# Shaping a nanobody against a 2'-5' RNA ligase family protein

The target is a 2'-5' RNA ligase family protein from Streptomycetaceae, possibly a single domain of it. Its site spans strands, helices and loops, mixing many arginines with histidines and nonpolar patches.

Target sequence: MKSESNPRSSTARPSAVGAMPSSVMKVEIPNFTAAPSMVGHRLLPAPCRLPRAAPPDPGAGAGRARGYRGPVRTVELTCDPAFDEAVRAVWDRLAEAGLPGLSLNTHPTHRPHLTLAAAGSFPPGAQERIDALLAAPALPLQVRLSGLLSFSARSRRRVLSWGVVPTAELLALHGAVWRELADAEEPHPFYLPGRWMPHLGLTRRMEPDQLITALEVLGRLPDLPGVLDAGRSYDTETRQTVPLGAG

Starting nanobody (VHH, 122 residues): QVQLVESGGGVVQPGRSLRLSCAASGFTLKDYESGWYRQAPGKQRELVASIIFGGAFTNYADSVKGRFTISRDNSKNTMYLQMNSLKPEDTAVYYCATRDGYNELLDGNYHWGQGTQVTVSS

Predicted starting complex, target first:
């Protein structure tokens, strides 16, 4: 590799083009005060409040293996092949930098995905109704990845995710899924309408200095259009997925 | 179904070593996030060491770095904690634990072993 030690004889290029790509890495979540919305009625987010995690169960002297606090079932959308490959390339960059990028995850169902909903159980018949809901023409769905989201994990750690632009179409589909889950047991608050920050995962939990490294590695992550072309439900008890939207 | 069985606890003098074992059944240990936790009397349960991504990442509490080593033998479906240079402050019930590891936001719940007592006293 040849280093060009350019002397002062500058190739003086004016930045006449002036236009810069917009910054795609916005990590800050503003501190909202209760300001009114612009749509003629109050669409005011209260400050985003994640549900308080329940205290850890100390194993109450029994010391024996305990099950989950409950099973988790999901509704997820998966990427078409080109979109899948593009997300995995970012996973690989993070893993190659020594970070817990998701290409290292050995979970048997592992692939890039968007989680629409999670709950402890689905109401009777809800899976079949969601299967129908996710069929054509709801999928394939065009989306755009834009910006980075940092979520809290245990012990002051953070996970990084790629944000999905919450278009009206995406939010409508999300809401329709949750209407079928209205009576679900143990709905996961992070995925409820009005609380959901749509995202595709990039890492597992990281210490603060690892988060800084991740931001340096990713640099200017561009907006990325992509297609979500299939649905599935994951079940933490069986560790199996069931396809959704086929019919 | 998911079971974790700890062994190897005991009473030892400061400066000595112990090796804890956690035998897993009902699942393939390497596909899960796993770790060792401990709880001293009157304290909250704390992470000691964890291992994820088939062993690609390990983490340690600052208080045990350089003294404790987490490892896994996938052929035996067993996780280990090698504890060297033990101090009285390491006295606690030690638990192995595993969780699904599917999605960080969804996998806050662990399956726990019964615990094994480690006592370091002169």

All structures and outcomes here are computed, and none has been confirmed by experiment. Numbering is sequential along each chain, with no antibody scheme. Target residues are marked as such; all others belong to the binder. Each variant is made from, and compared with, the running best.

## CDR3 and the target's arginines

Might the E104D variant be expected to bind more poorly than the starting design? Yes, far poorer binding is expected. In CDR3, E104 forms salt bridges with target R204 and R205 and lies against target A153 and V159. With aspartate, no reliable binding pose emerges. The charge is unchanged, so the side chain, one carbon shorter, probably lacks the reach.

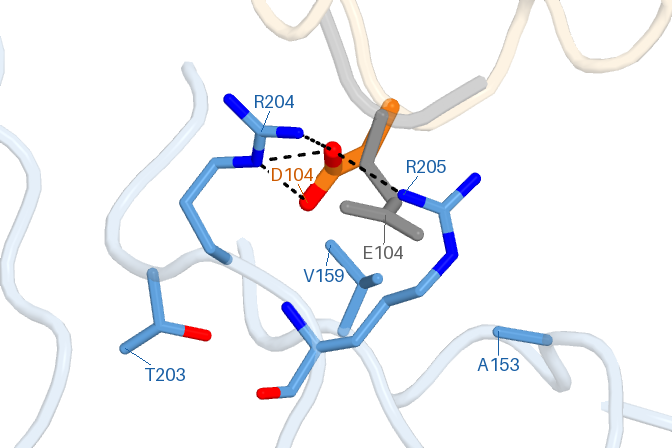
E104D, with the old side chain in gray, the new one in orange, and target A153, V159, R204 and R205 in blue. Here and below, any dashes link polar atoms that lie close in one sampled model; the text goes by what most predictions agree on, which may be fewer bonds.

Does the N109V variant retain less predicted affinity than the running best? No, it holds more. CDR3's N109 rests against target R69, whereas valine meets target Y68 and makes a backbone-to-backbone hydrogen bond with target R69. Valine favors an extended backbone, which may encourage this pairing. Y37, L106 and Y110 also gain contacts along target residues 68 to 72, though L106 leaves target H188. N109V is carried forward.

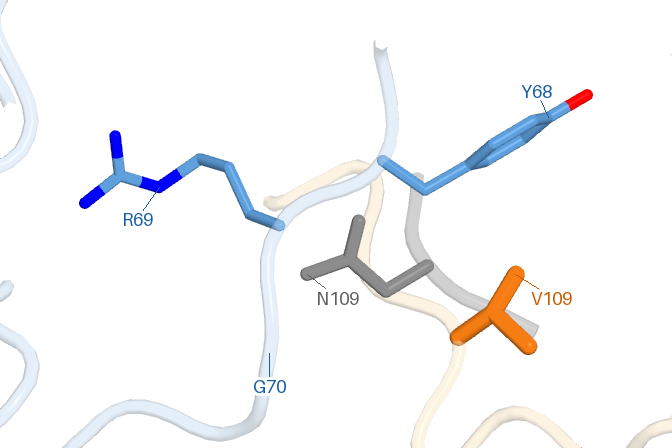
N109V beside target Y68, R69 and G70.

Is it true that R99K/Y102Q and the running best should bind about equally? True, about equally in the prediction. Both edits lie in CDR3. Lysine keeps a positive charge near target R204 and R205. Glutamine gives up tyrosine's hydrogen bond to target R232, but touches target H107, H110 and Y234 and makes a backbone hydrogen bond with target H113. The pose shifts, and D100 loses its salt bridge to target R239. Gains and losses seem to cancel, and neither edit is kept.

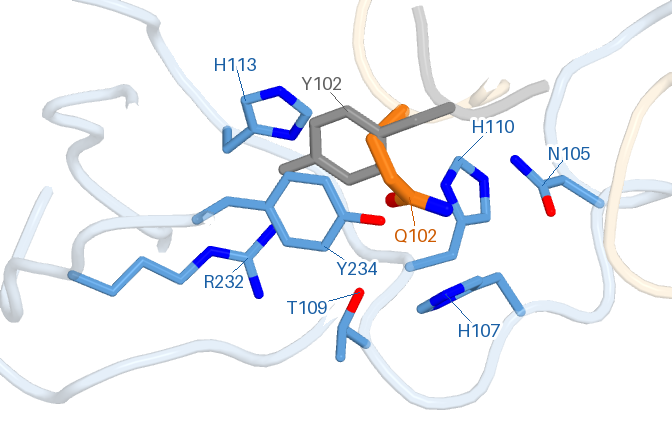
Y102Q among target H107, H110, H113, R232 and Y234.

## Nonpolar contacts of CDR2 and CDR3

Might F53S/L106V be expected to weaken binding? Yes, it should be much weaker. CDR2's F53 nestles against target P100, L104, N105 and R204, while CDR3's L106 meets target V72 and Y191. The variant cannot be placed on the target with confidence. Lost nonpolar surface is a likely cause, but this pair does not reveal each edit's share.

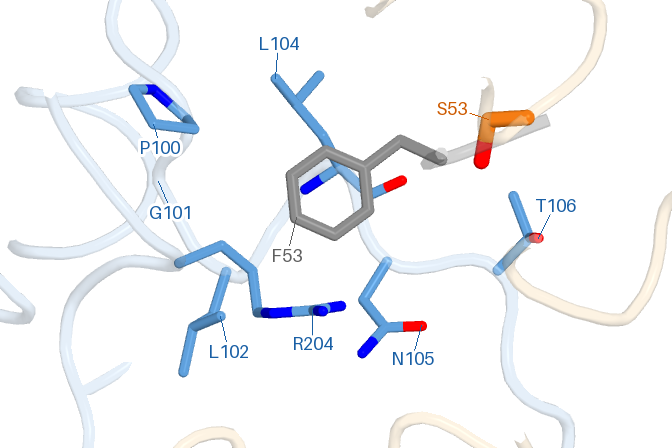
F53S laid onto the earlier design's pose, near target P100, L104, N105 and R204.

## Acidic residues and their neighbors in CDR3

Does D100S retain less computed affinity than the running best? Yes, it retains less. D100 hydrogen-bonds to target Y234, touches target T236 and forms a salt bridge with target R239. Serine still touches target T236 and makes a backbone hydrogen bond to target R239, but loses the bond to target Y234 and the charge pairing. A carboxylate appears better suited to this polar, positive spot.

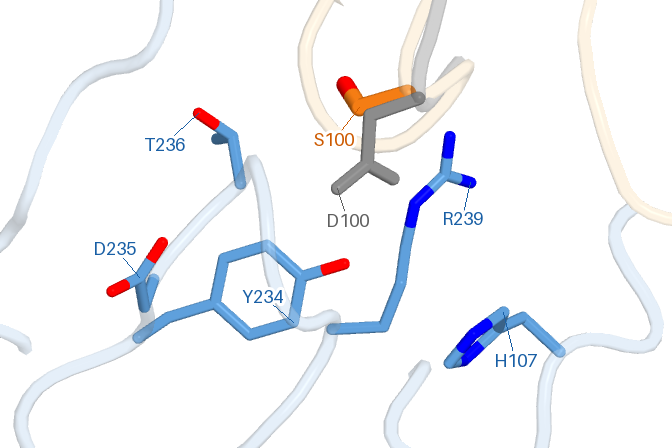
D100S near target H107, Y234, T236 and R239.

Is it true that D107S should leave binding about the same? False; the variant is predicted to bind far worse. D107 forms a salt bridge with target R154, which neutral serine cannot replace, and the variant finds no convincing pose. This suggests that the charge pair helps anchor CDR3.

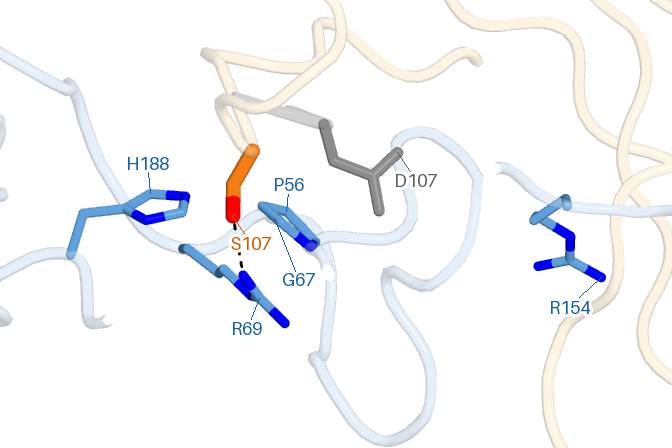
D107S with target G67, R69, R154 and H188.

Might the D107E/Y110L variant be expected to bind more poorly? No; it should bind better. Glutamate preserves the salt bridge to target R154. Leucine stays against target P71 and T236, giving up tyrosine's contact with target G70 and its hydrogen bond to target T236. Elsewhere, F53 reaches target G101, and D100 adds a backbone hydrogen bond to target R239. The tyrosine hydroxyl seems dispensable, though neither edit can take sole credit. Both are carried forward.

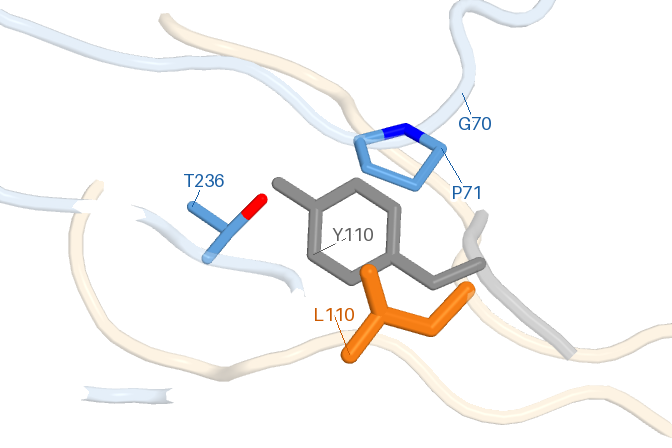
Y110L beside target G70, P71 and T236.

Does E104D, made on this new running best, retain less predicted affinity? Yes, far less. E104 still touches target V159 and pairs with target R204 and R205, and shortening it again leaves no dependable pose. The same result in two backgrounds strengthens the inference that length matters here.

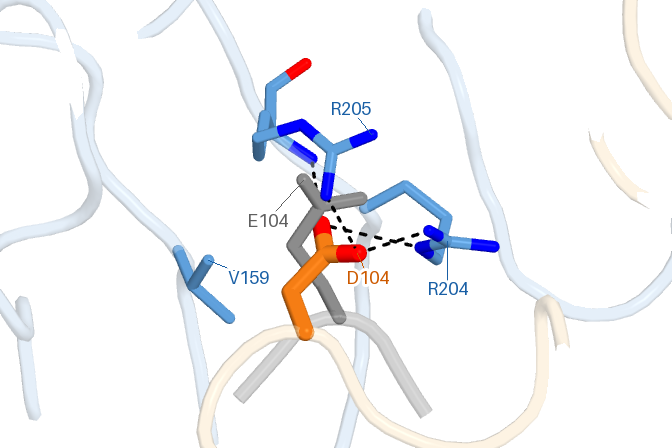
E104D with target V159, R204 and R205.

## Aromatic contacts in CDR2 and CDR3

Is it true that F57Y/E107D and the running best should bind about equally? False; the variant is modelled to bind worse. CDR2's F57 covers target G98, L99, P100 and L104. Of these, tyrosine keeps only target P100, while gaining a hydrogen bond to target Q210. D107 holds the salt bridge to target R154 and adds contact with target Y68 and a backbone bond with target R69. The reduced nonpolar packing at position 57 may outweigh those gains, although that edit is not tested alone.

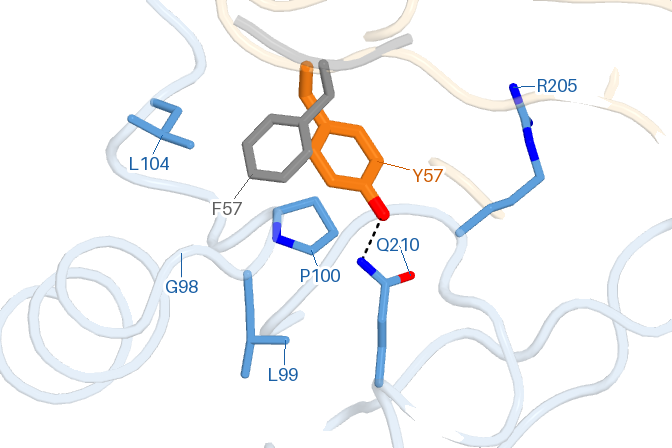
F57Y near target G98, L99, P100, L104 and Q210.

Might poorer binding be expected from D100Y/Y102Q? Yes, it is expected to be much poorer. D100 bonds with target H107, Y234 and R239. Y102 hydrogen-bonds to target E76 and R232, with its ring among target H107, H110, H113 and Y234. The variant yields no trustworthy pose. Y102Q is tolerated alongside R99K, so suspicion falls on the bulky, uncharged tyrosine at position 100, though the backgrounds differ.

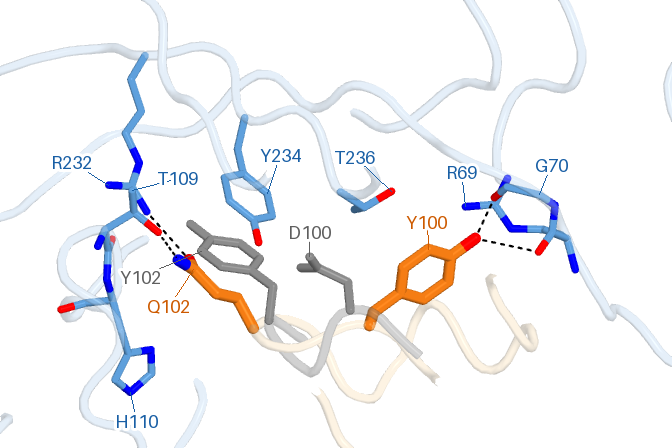
D100Y/Y102Q with target H110, R232, Y234 and T236.

Does F53G retain less modelled affinity than the running best? Yes, it retains less. The ring's contacts with target P100, G101, L104, N105 and R204 vanish, and glycine merely grazes target T106. F57 also loses touch with target G98. The phenylalanine apparently fills a space that a small residue leaves empty.

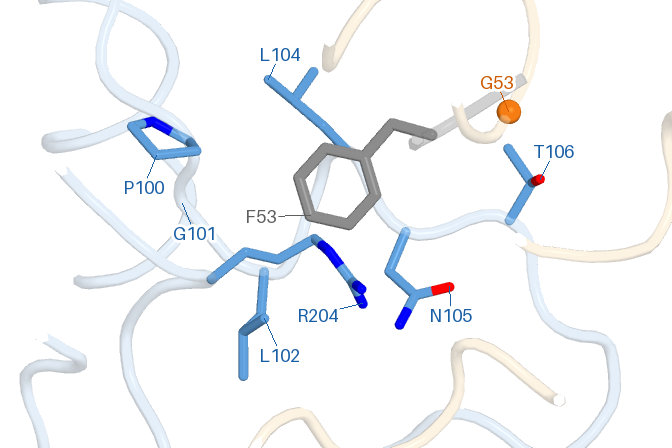
F53G among target P100, G101, L104, N105, T106 and R204.

## Around target R204, R205 and R239

Is it true that S50K should make little difference to binding? False; predicted binding is far worse. CDR2's S50 only brushes target R205, and with lysine the complex has no reliable arrangement. A long, positive side chain probably crowds and repels that arginine, so even a faint contact can mark a sensitive position.

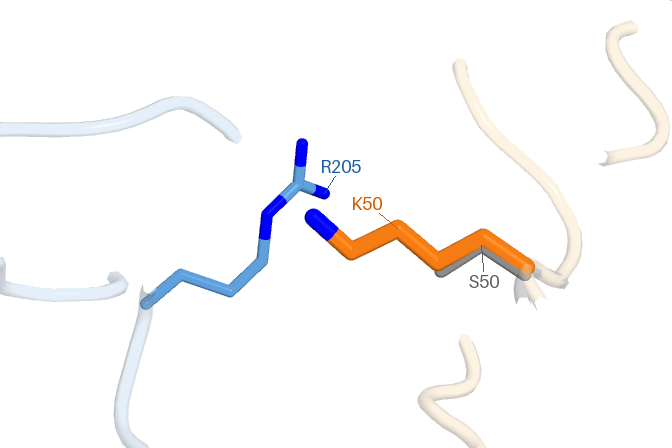
S50K laid onto the earlier design's pose, beside target R205.

Might D31W/E104Y be expected to bind more poorly? Yes, a large drop is expected. CDR1's D31 makes a backbone hydrogen bond to target R239, and E104 pairs with target R204 and R205. No convincing pose remains after the edits. Losing those salt bridges is a plausible cause, given the sensitivity to E104D, but the large tryptophan may contribute too.

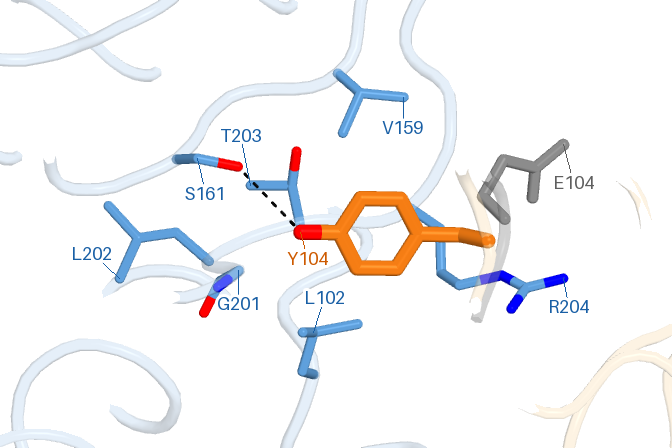
E104Y near target L102, V159, T203 and R204.

Does D100R retain less predicted affinity than the running best? Yes, much less. The aspartate bonded to target H107, Y234 and R239 becomes a longer residue of opposite charge, and the variant cannot be confidently positioned. Crowding and repulsion from target R239 are likely explanations.

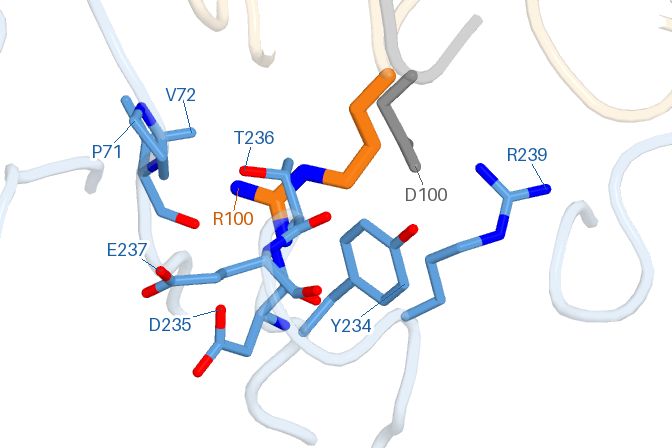
D100R laid onto the earlier design's pose, near target Y234, T236, E237 and R239.

Is it true that R99F and the running best should bind about equally? False; the variant is computed to bind worse. CDR3's R99 sits close to the like charges of target R204 and R205, while phenylalanine makes no lasting contact with the target. Although the apparent repulsion is gone, the pose shifts: framework Y37 and R45 lose interactions with target Y68, and D100 loses its hydrogen bond to target H107. R99 may help to hold the loop's shape.

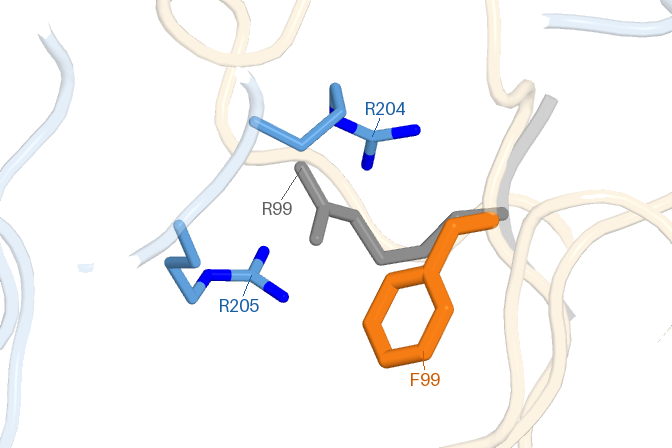
R99F with target R204 and R205.

Might R99G be expected to weaken binding? Yes, it should be far weaker. Glycine likewise has no stable target contact. L47 and N59 gain bonds to target Y68 and R157, respectively, while F53 loses target G101 and D100 its bond to target H107. These contacts do not explain the size of the drop; added flexibility at the base of CDR3 is one possibility.

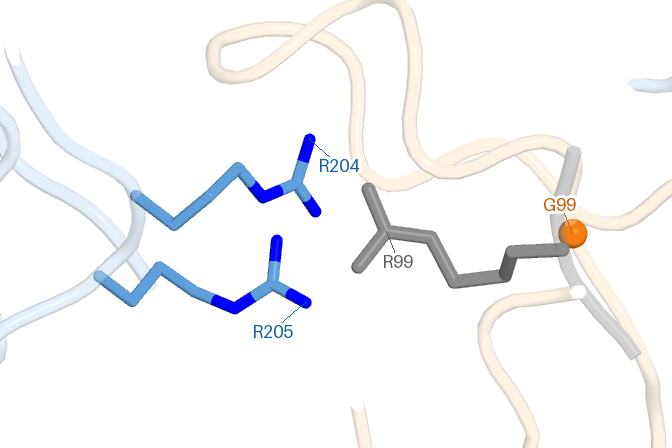
R99G with target R204 and R205.

## CDR3 along the target loop around G70

Does E107D/G108S retain less predicted affinity than the running best? No, it holds more. G108 only skims target R69 and G70, whereas serine hydrogen-bonds to the backbone of target G70. D107 keeps the salt bridge to target R154 and pairs its backbone with that of target R69. Closer bonding along this loop seems to outweigh D100's loss of a hydrogen bond to target H107 and a salt bridge to target R239. Neither edit is tested alone, and both are kept.

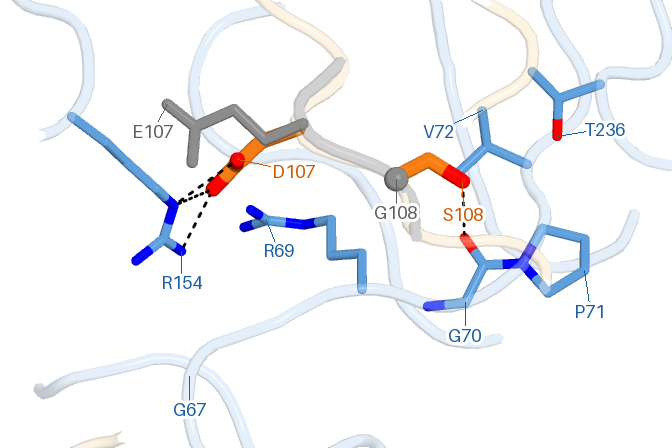
E107D/G108S beside target R69, G70, P71 and R154.

## The whole interface

The E107D/G108S variant is the overall best and is predicted to bind far better than the starting design, with a confidently modelled interface. Position 107 is back to aspartate, so the net change is G108S/N109V/Y110L, all facing target residues 68 to 71.

Final sequence: QVQLVESGGGVVQPGRSLRLSCAASGFTLKDYESGWYRQAPGKQRELVASIIFGGAFTNYADSVKGRFTISRDNSKNTMYLQMNSLKPEDTAVYYCATRDGYNELLDSVLHWGQGTQVTVSS

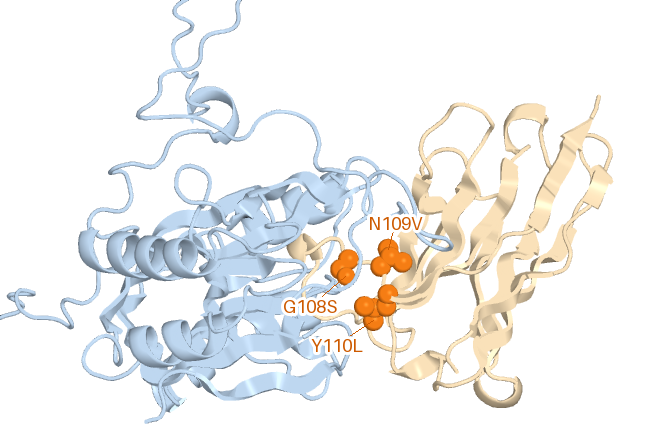
The final complex, with the target in pale blue, the binder in pale orange and the side chains that differ from the start as orange spheres.

Against this arginine-rich site, the predictions favor well-placed acids in CDR3. Position 104 calls for glutamate to reach target R204 and R205, and position 100 for aspartate beside target Y234 and R239. Position 107 accepts either acid opposite target R154.

They also favor phenylalanines at 53 and 57, over the patch around target P100 and L104. Along the target loop from Y68 to P71, the preferred combination is a small hydrogen-bonding serine at 108, valine at 109 and leucine at 110. The evidence for positions 57, 108 and 110 comes only from paired edits.

The predictions argue against shortening E104, removing the charge at 100 or 107, shrinking F53, or putting a long positive side chain at 50 or 100. Yet a like charge is not always worth removing: position 99 does best with arginine, or possibly lysine, even beside the target's own arginines.